The target is the low affinity immunoglobulin epsilon Fc receptor from Amphibalanus amphitrite: MIRSALLLSALAAAASAVTCPPDWTQVGYSCYYLSTYTDTWRNSETTCQTLGGHLMSVSSPAEQDVITNYLRASDAWIGLNDLEDDGHYVWTDGTPYQYVHWAPGQPNDLLDQDCVSVLEDGSGQWDDNHCKYTKLFICKKMAS

The starting design is a 90-residue minibinder: QQQQRRLLRRFQRILRMTGAHFLRDLPYILEHYRKKIAKIIEENGGDEEAIADALEGLGKQLRKLFRKYGNRVVSVLKQYERRMHQAQQQ

The site is mostly loops and strongly acidic, with a hydrophobic patch at target Leu110 and Leu111. Binder helix 1 runs past target Asp121, Glu120, Asp75 and Tyr133, binder helix 2 faces target Asp109, Leu119 and Asp127, and both reach the leucine patch. Every structure and binding effect described here is a computed prediction, not a measurement. Each candidate applies its edits to the running best binder, initially the starting design.

## Candidate 1

With p.Arg10Tyr, p.Phe11Tyr, p.Tyr28Phe and p.Gln79Arg, the design ranks far lower than the start. Binder Arg10 originally hydrogen bonds to the backbone of target Asp121, and binder Tyr28 to target Asp112, which phenylalanine has no hydroxyl to do. The other two positions contribute little contact. The candidate cannot be placed reliably, so the responsible edit is unknown.

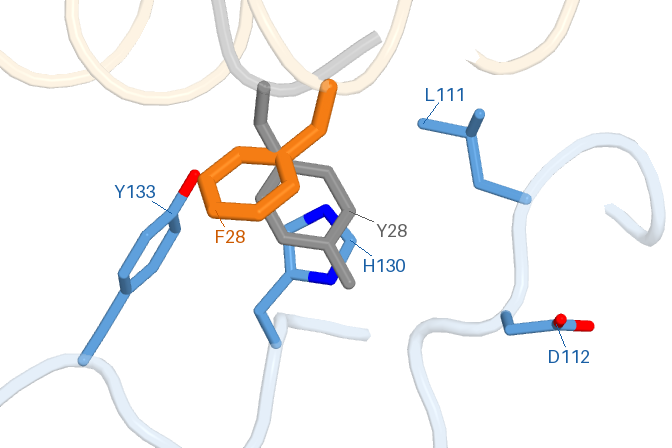
Edit p.Tyr28Phe, with the old side chain gray, the new one orange, and target Leu111, Asp112, His130 and Tyr133 blue. Here and below, any dashes link polar atoms that lie close in one sampled model; the description keeps to bonds found in a majority of the models.

## Candidate 2

The calculation strongly disfavors p.His21Arg, p.His32Arg, p.Tyr33His and p.Asn71Trp together. In the starting binder, His21 hydrogen bonds to target Asp75, His32 rests against target Leu111, Tyr33 grazes that leucine, and Asn71 has no stable partner. No dependable complex emerges, suggesting that extra positive charge is not sufficient even on an acidic surface.

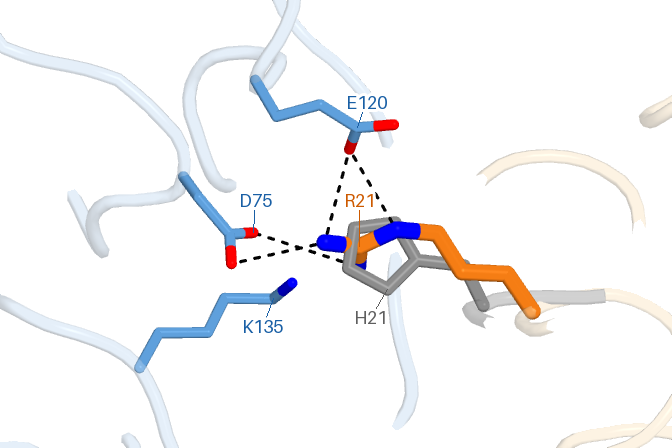
Edit p.His21Arg beside target Asp75, Glu120 and Lys135.

## Candidate 3

The pair p.Tyr28Arg and p.Ser75Gln ranks higher than the start and becomes the running best. Binder position 28 gives up its contacts with target Asp112 but still lies against target His130, and the arginine hydrogen bonds to target Tyr133 and the target Leu111 backbone. Its length and multiple donors plausibly let it bridge the two loops. Binder Gln75 brushes target Pro104, where serine had no lasting contact, and binder Ile14 gains packing against target Glu120. Neither edit is tested alone, so the credit belongs to the pair.

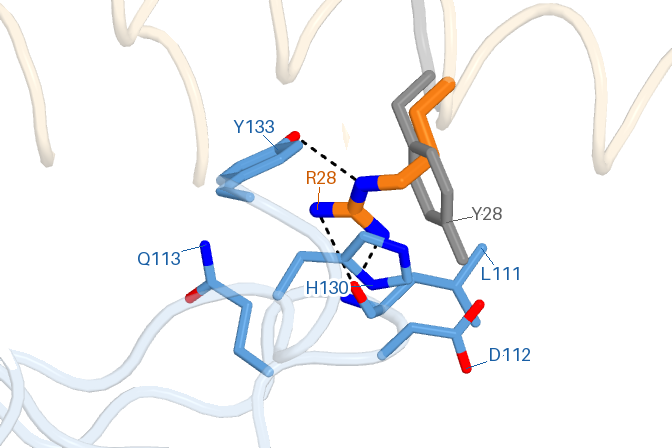
Edit p.Tyr28Arg among target Leu111, Asp112, His130 and Tyr133.

## Candidate 4

Combining p.Arg28Lys with p.Leu65Val is predicted to be very harmful. Lysine keeps the charge but may be unable to span target Leu111 and Tyr133 as arginine does. Valine shortens a side chain that sits against target Leu110. Both explanations are inferences, since the candidate's position on the target is uncertain.

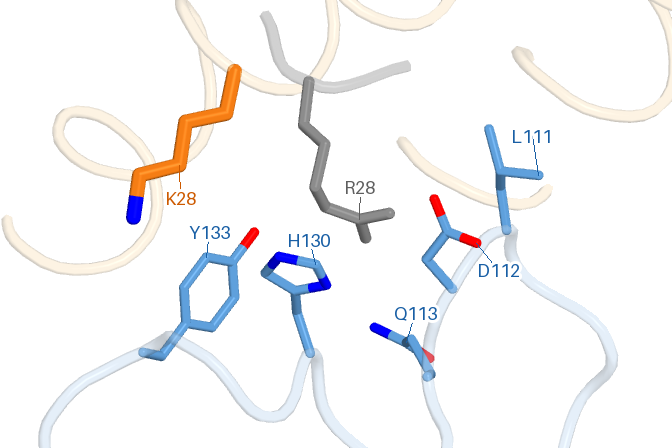
Edit p.Arg28Lys, overlaid on the earlier design's pose, with target Leu111, His130 and Tyr133.

## Candidate 5

The edits p.Arg24Gly and p.Asp25Lys are computed to be highly unfavorable. Both original residues contact target Tyr133, and binder Asp25 also hydrogen bonds to target Gln113. Glycine removes a positive charge close to target Lys135, but it also removes side-chain packing and tends to destabilize helices, while lysine reverses the charge at position 25. No clear binding mode results.

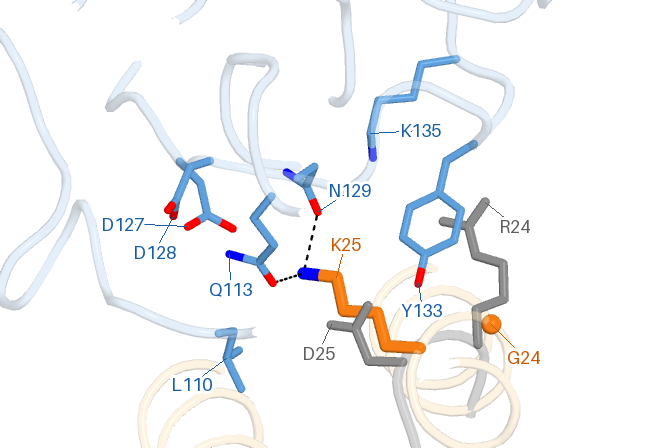
Edits p.Asp25Lys and p.Arg24Gly near target Gln113, Tyr133 and Lys135.

## Candidate 6

A candidate carrying p.Asp25Asn and p.Gln61Ser ranks far below the running best. Asparagine neutralizes the binder's hydrogen-bond partner for target Gln113 and Tyr133. Serine is probably too short to replace binder Gln61, which lies against the leucine patch and bonds to the backbone of target Asp109 and Leu111. The new contacts cannot be determined.

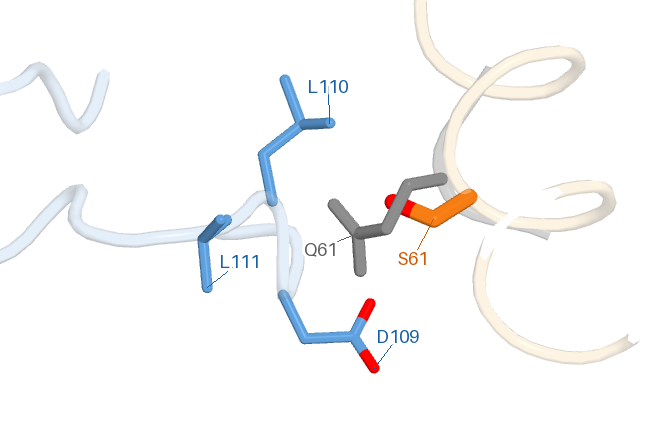
Edit p.Gln61Ser, overlaid on the earlier pose, with target Asp109, Leu110 and Leu111.

## Candidate 7

Together, p.Met17His, p.His21Phe, p.Leu65Phe and p.Arg72Phe are heavily disfavored by the calculation. Phenylalanine can supply neither the hydrogen bond from binder His21 to target Asp75 nor the salt bridge from binder Arg72 to target Asp127. The other edits reshape side chains touching target Asp75, Glu120 and Leu110. The complex is poorly defined, perhaps because nonpolar rings leave acidic groups unpartnered.

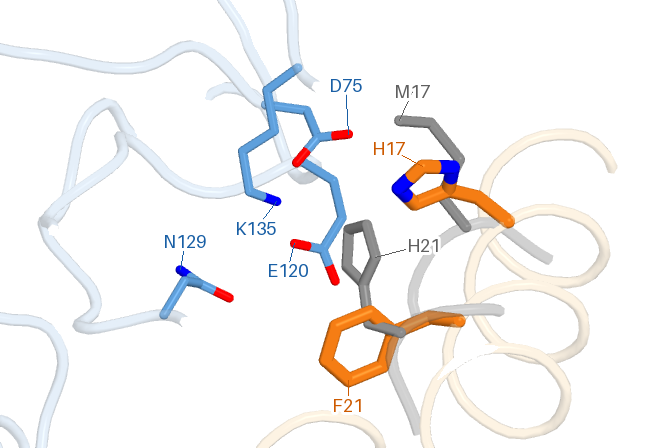
Edits p.His21Phe and p.Met17His, overlaid on the earlier pose, with target Asp75, Glu120 and Lys135.

## Candidate 8

Introducing p.Ile14Tyr and p.Arg72Thr is computed to be very unfavorable. A bulky ring replaces the isoleucine that fits against target Glu120 and Asp121. Threonine lacks the charge with which binder Arg72 engages target Asp127, and probably its reach to target Leu119. Either could explain why the candidate finds no settled position.

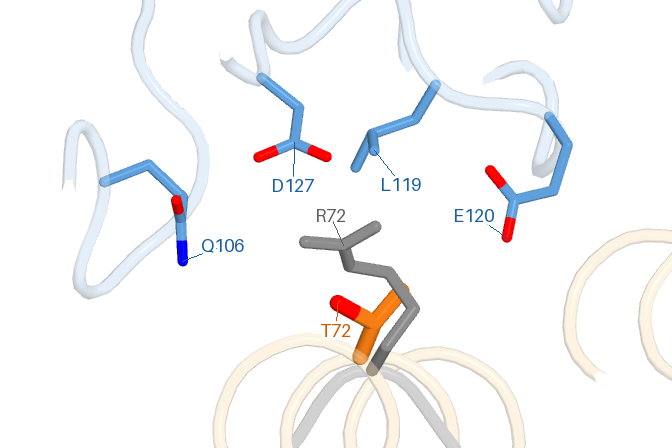
Edit p.Arg72Thr, overlaid on the earlier pose, with target Leu119 and Asp127.

## Candidate 9

The set p.His21Ile, p.Arg24Lys, p.Gln61Leu and p.Arg72Val ranks much lower. Hydrocarbon side chains replace the binder's polar links to target Asp75, Asp127 and the Asp109 and Leu111 backbone, while lysine alters a residue lying against target Tyr133. Lost polar bonding is a likely cause, though no trustworthy structure confirms it.

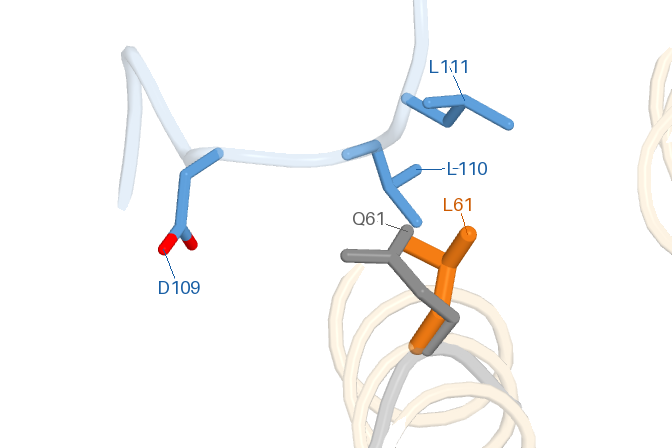
Edit p.Gln61Leu, overlaid on the earlier pose, with target Asp109, Leu110 and Leu111.

## Candidate 10

Pairing p.Arg72His with p.Gln79Tyr is predicted to be severely harmful. Binder His72 still touches target Leu119, but the salt bridge to target Asp127 is gone. Binder Tyr79 loses glutamine's faint contact with target Asp121 and Ser123, and binder Ile14 no longer meets target Glu120. Packing alone may therefore be insufficient at position 72, although the second edit could share the blame.

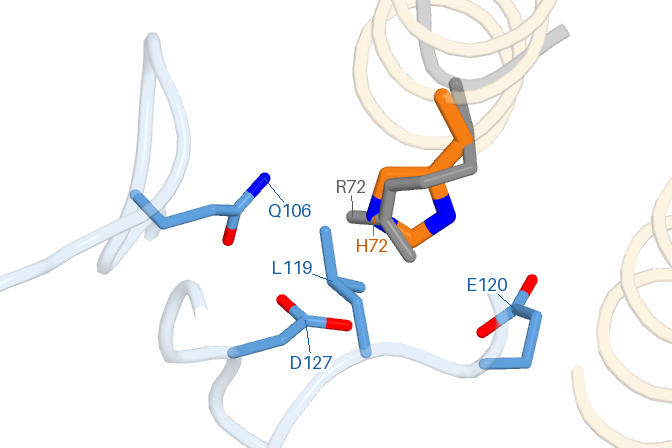
Edit p.Arg72His near target Gln106, Leu119 and Asp127.

## Candidate 11

With p.Ile14Leu, p.Met17Gln, p.Lys68Glu and p.Arg72Lys, the candidate is strongly disfavored. Binder Lys68 normally forms a salt bridge with target Asp127 and hydrogen bonds to target Gln113 and the Asp128 backbone, so glutamate there is expected to be repelled. The other edits change the second salt bridge to that aspartate and the packing around target Glu120. The resulting geometry is uncertain.

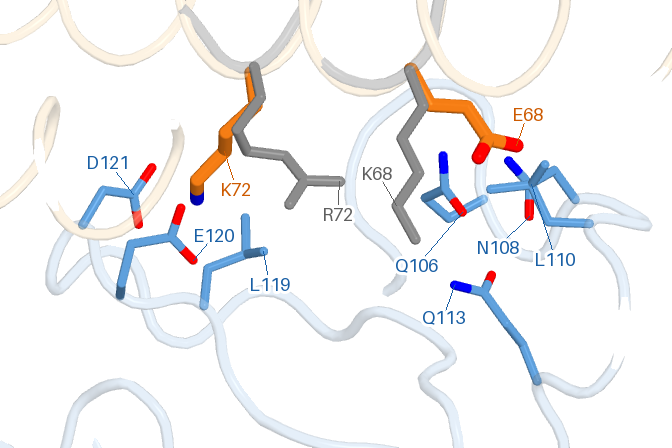
Edits p.Lys68Glu and p.Arg72Lys, overlaid on the earlier pose, with target Gln106, Gln113 and Leu119.

## Candidate 12

The combination of p.Met17Ile, p.Ile29Met, p.Leu65His and p.Val76Leu ranks far lower. Binder Ile29 and Leu65 both press against target Leu110, where a polar histidine may fit poorly. Binder Met17 lies against target Asp75 and Glu120, and binder Val76 only skims target Asp121. Without a credible model of the new complex, the contacts single out no edit.

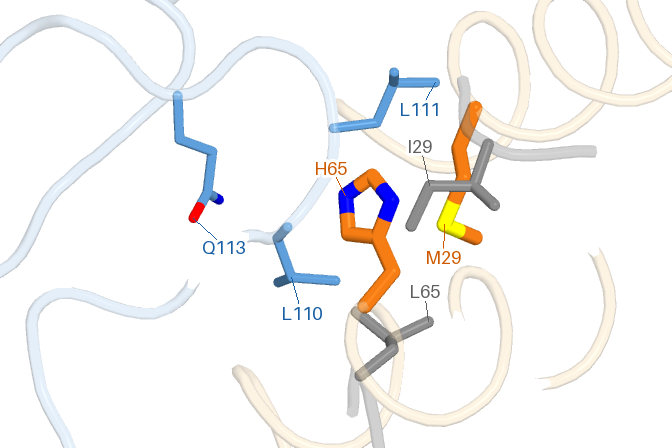
Edits p.Leu65His and p.Ile29Met, overlaid on the earlier pose, with target Leu110, Leu111 and Gln113.

## Candidate 13

The calculation finds p.Ile29Leu with p.Gln61Met highly unfavorable. Both positions contact target Leu110, and both replacements are hydrophobic, yet no convincing placement results. Methionine cannot reproduce glutamine's hydrogen bonds to the target backbone, and leucine branches differently from isoleucine. This patch appears to need more than hydrophobicity.

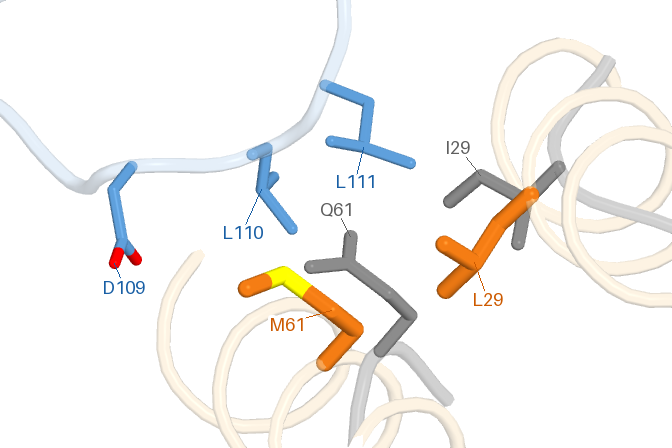
Edits p.Gln61Met and p.Ile29Leu beside target Asp109, Leu110 and Leu111.

## Candidate 14

The set p.Arg10His, p.Ile14Val, p.Asn71Ile and p.Gln79Arg is predicted to be helpful, and all four join the edits of candidate 3 in the running best. Where glutamine only grazed target Asp121 and Ser123, binder Arg79 packs against both and hydrogen bonds to the aspartate's backbone, bringing a positive charge to an acidic loop. Binder Ile71 gains a nonpolar contact with target Pro104 that asparagine lacked.

Binder Val14 preserves the packing against target Glu120 and Asp121. Binder His10 lightly touches target Asp121, replacing an arginine that has no steady partner in candidate 3. The new helix 2 contacts are a plausible source of the gain, but no edit is isolated, and p.Gln79Arg also occurs in the much lower-ranked candidate 1.

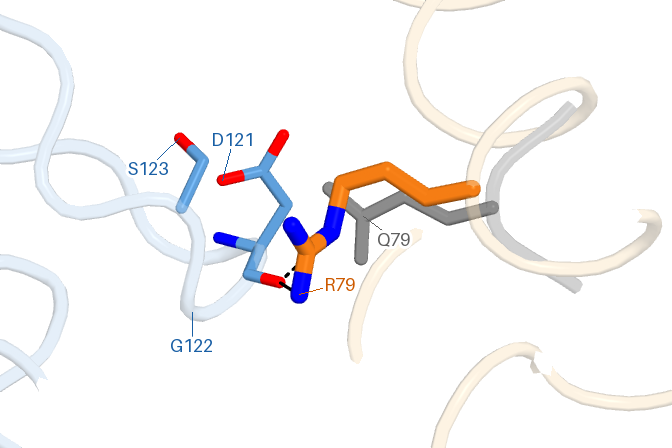
Edit p.Gln79Arg beside target Asp121, Gly122 and Ser123.

## Candidate 15

Applying p.Asp25Met, p.Leu65Tyr, p.Arg72Lys and p.Arg79Leu gives a design that ranks far below the new running best. The edits remove side chains that hydrogen bond to target Tyr133 and Asp121 and enlarge one beside target Leu110. Keeping a positive charge near target Asp127 does not rescue the combination, whose binding mode is unresolved.

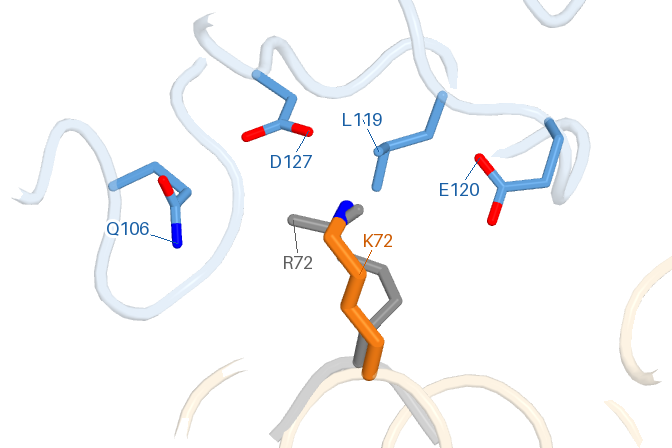
Edit p.Arg72Lys, overlaid on the earlier pose, with target Leu119 and Asp127.

## Candidate 16

The edits p.Ile29Val, p.Gln61Arg, p.Lys64Pro and p.Arg72Glu are predicted to be very harmful. The first two alter contacts with the target's leucine patch. Proline removes the lysine bonded to the backbone of target Asp109 and may distort helix 2, while glutamate would face the like charge of target Asp127. No reliable structure distinguishes these possibilities.

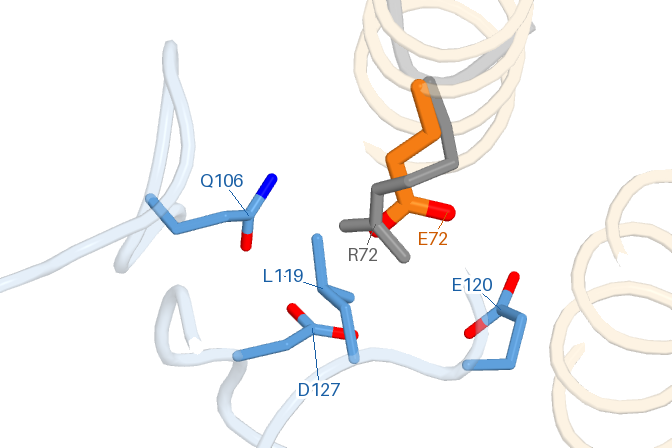
Edit p.Arg72Glu, overlaid on the earlier pose, with target Leu119, Glu120 and Asp127.

## Candidate 17

The calculation sharply disfavors p.Val14Glu, p.Arg28Ile, p.Lys64Ser and p.Arg72Tyr. Three positive side chains disappear, including the bridge between target Leu111 and Tyr133 and partners of target Asp109 and Asp127. A negative one appears where valine met target Glu120 and Asp121. Charge mismatch may be why the binder has no well-defined placement.

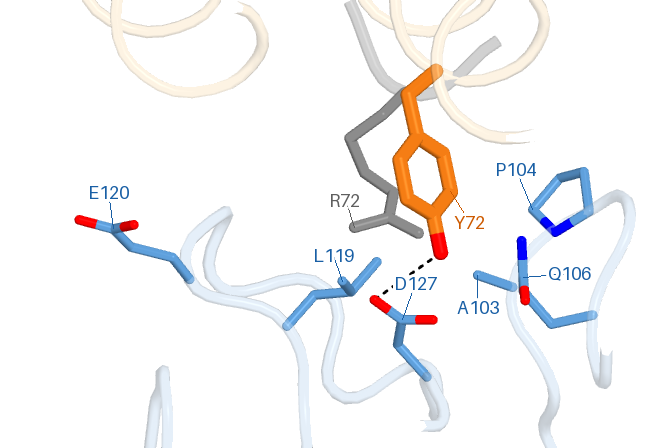
Edit p.Arg72Tyr near target Pro104, Gln106, Leu119 and Asp127.

## Candidate 18

With p.Arg72Gln and p.Val76Ala, the design ranks lower than the running best. Binder Gln72 trades the salt bridge to target Asp127 for a hydrogen bond and loses target Leu119, while binder Ala76 drops a marginal contact with target Asp121. Target Glu120 gains a backbone hydrogen bond with binder Thr18 but loses packing with binder His21. The decline is smaller than for other candidates edited at position 72, possibly because a polar link survives, though their accompanying edits differ.

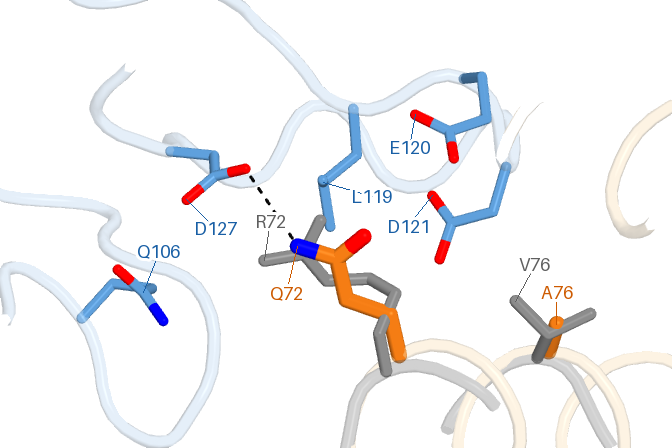
Edits p.Arg72Gln and p.Val76Ala near target Leu119, Asp121 and Asp127.

## Candidate 19

The pair p.Gln61Tyr and p.Lys64Asn is computed to be strongly unfavorable. In the running best, binder Gln61 and Lys64 hydrogen bond to the backbone of target Leu111 and Asp109, respectively. Tyrosine may be too bulky and asparagine too short to hold this loop, but the new arrangement is too uncertain to tell.

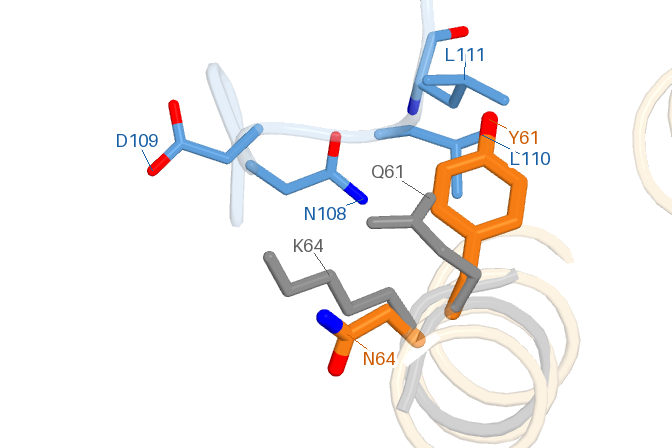
Edits p.Gln61Tyr and p.Lys64Asn, overlaid on the earlier pose, with target Asp109, Leu110 and Leu111.

## The best design and what the predictions favor

Candidate 14 is the overall best, ranking above the start with a confidently predicted interface. It carries p.Arg10His, p.Ile14Val, p.Tyr28Arg, p.Asn71Ile, p.Ser75Gln and p.Gln79Arg.

Its sequence is: QQQQRRLLRHFQRVLRMTGAHFLRDLPRILEHYRKKIAKIIEENGGDEEAIADALEGLGKQLRKLFRKYGIRVVQVLKRYERRMHQAQQQ

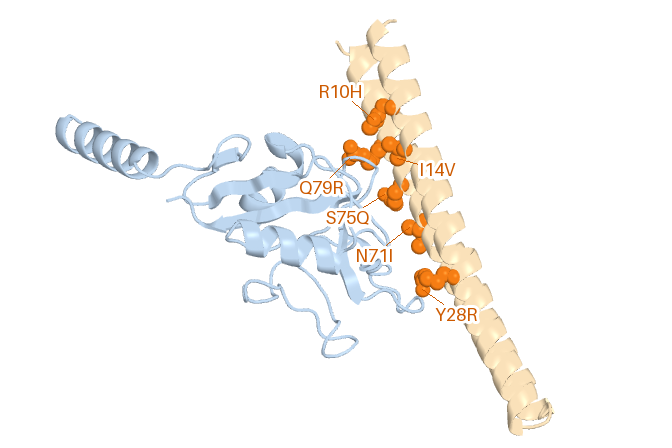
The whole final complex, with the target pale blue, the binder pale orange and the side chains that differ from the start as orange spheres.

The predictions favor long, positive side chains with specific partners. Binder Lys68 and Arg72 pair with target Asp127, binder Arg28 bridges target Leu111 and Tyr133, and binder Lys64 and Arg79 reach the backbone of target Asp109 and Asp121. Hydrogen bonds from binder Thr18, His21, Asp25 and Gln61 engage target Glu120, Asp75, Tyr133 and the Leu111 backbone, respectively.

The favored nonpolar contacts are aliphatic: binder Ile29 and Leu65 against target Leu110, binder Ile71 against target Pro104, and binder Val14 and Met17 around target Glu120.

The predictions argue against adding acidic residues opposite target carboxylates, replacing hydrogen-bonding side chains with hydrophobic ones, and placing glycine or proline in the interface helices. Every candidate that replaces binder Asp25, Gln61, Leu65 or Arg72 ranks lower, even with a conservative substitution. Because edits always come in groups, these preferences for individual positions remain inferences.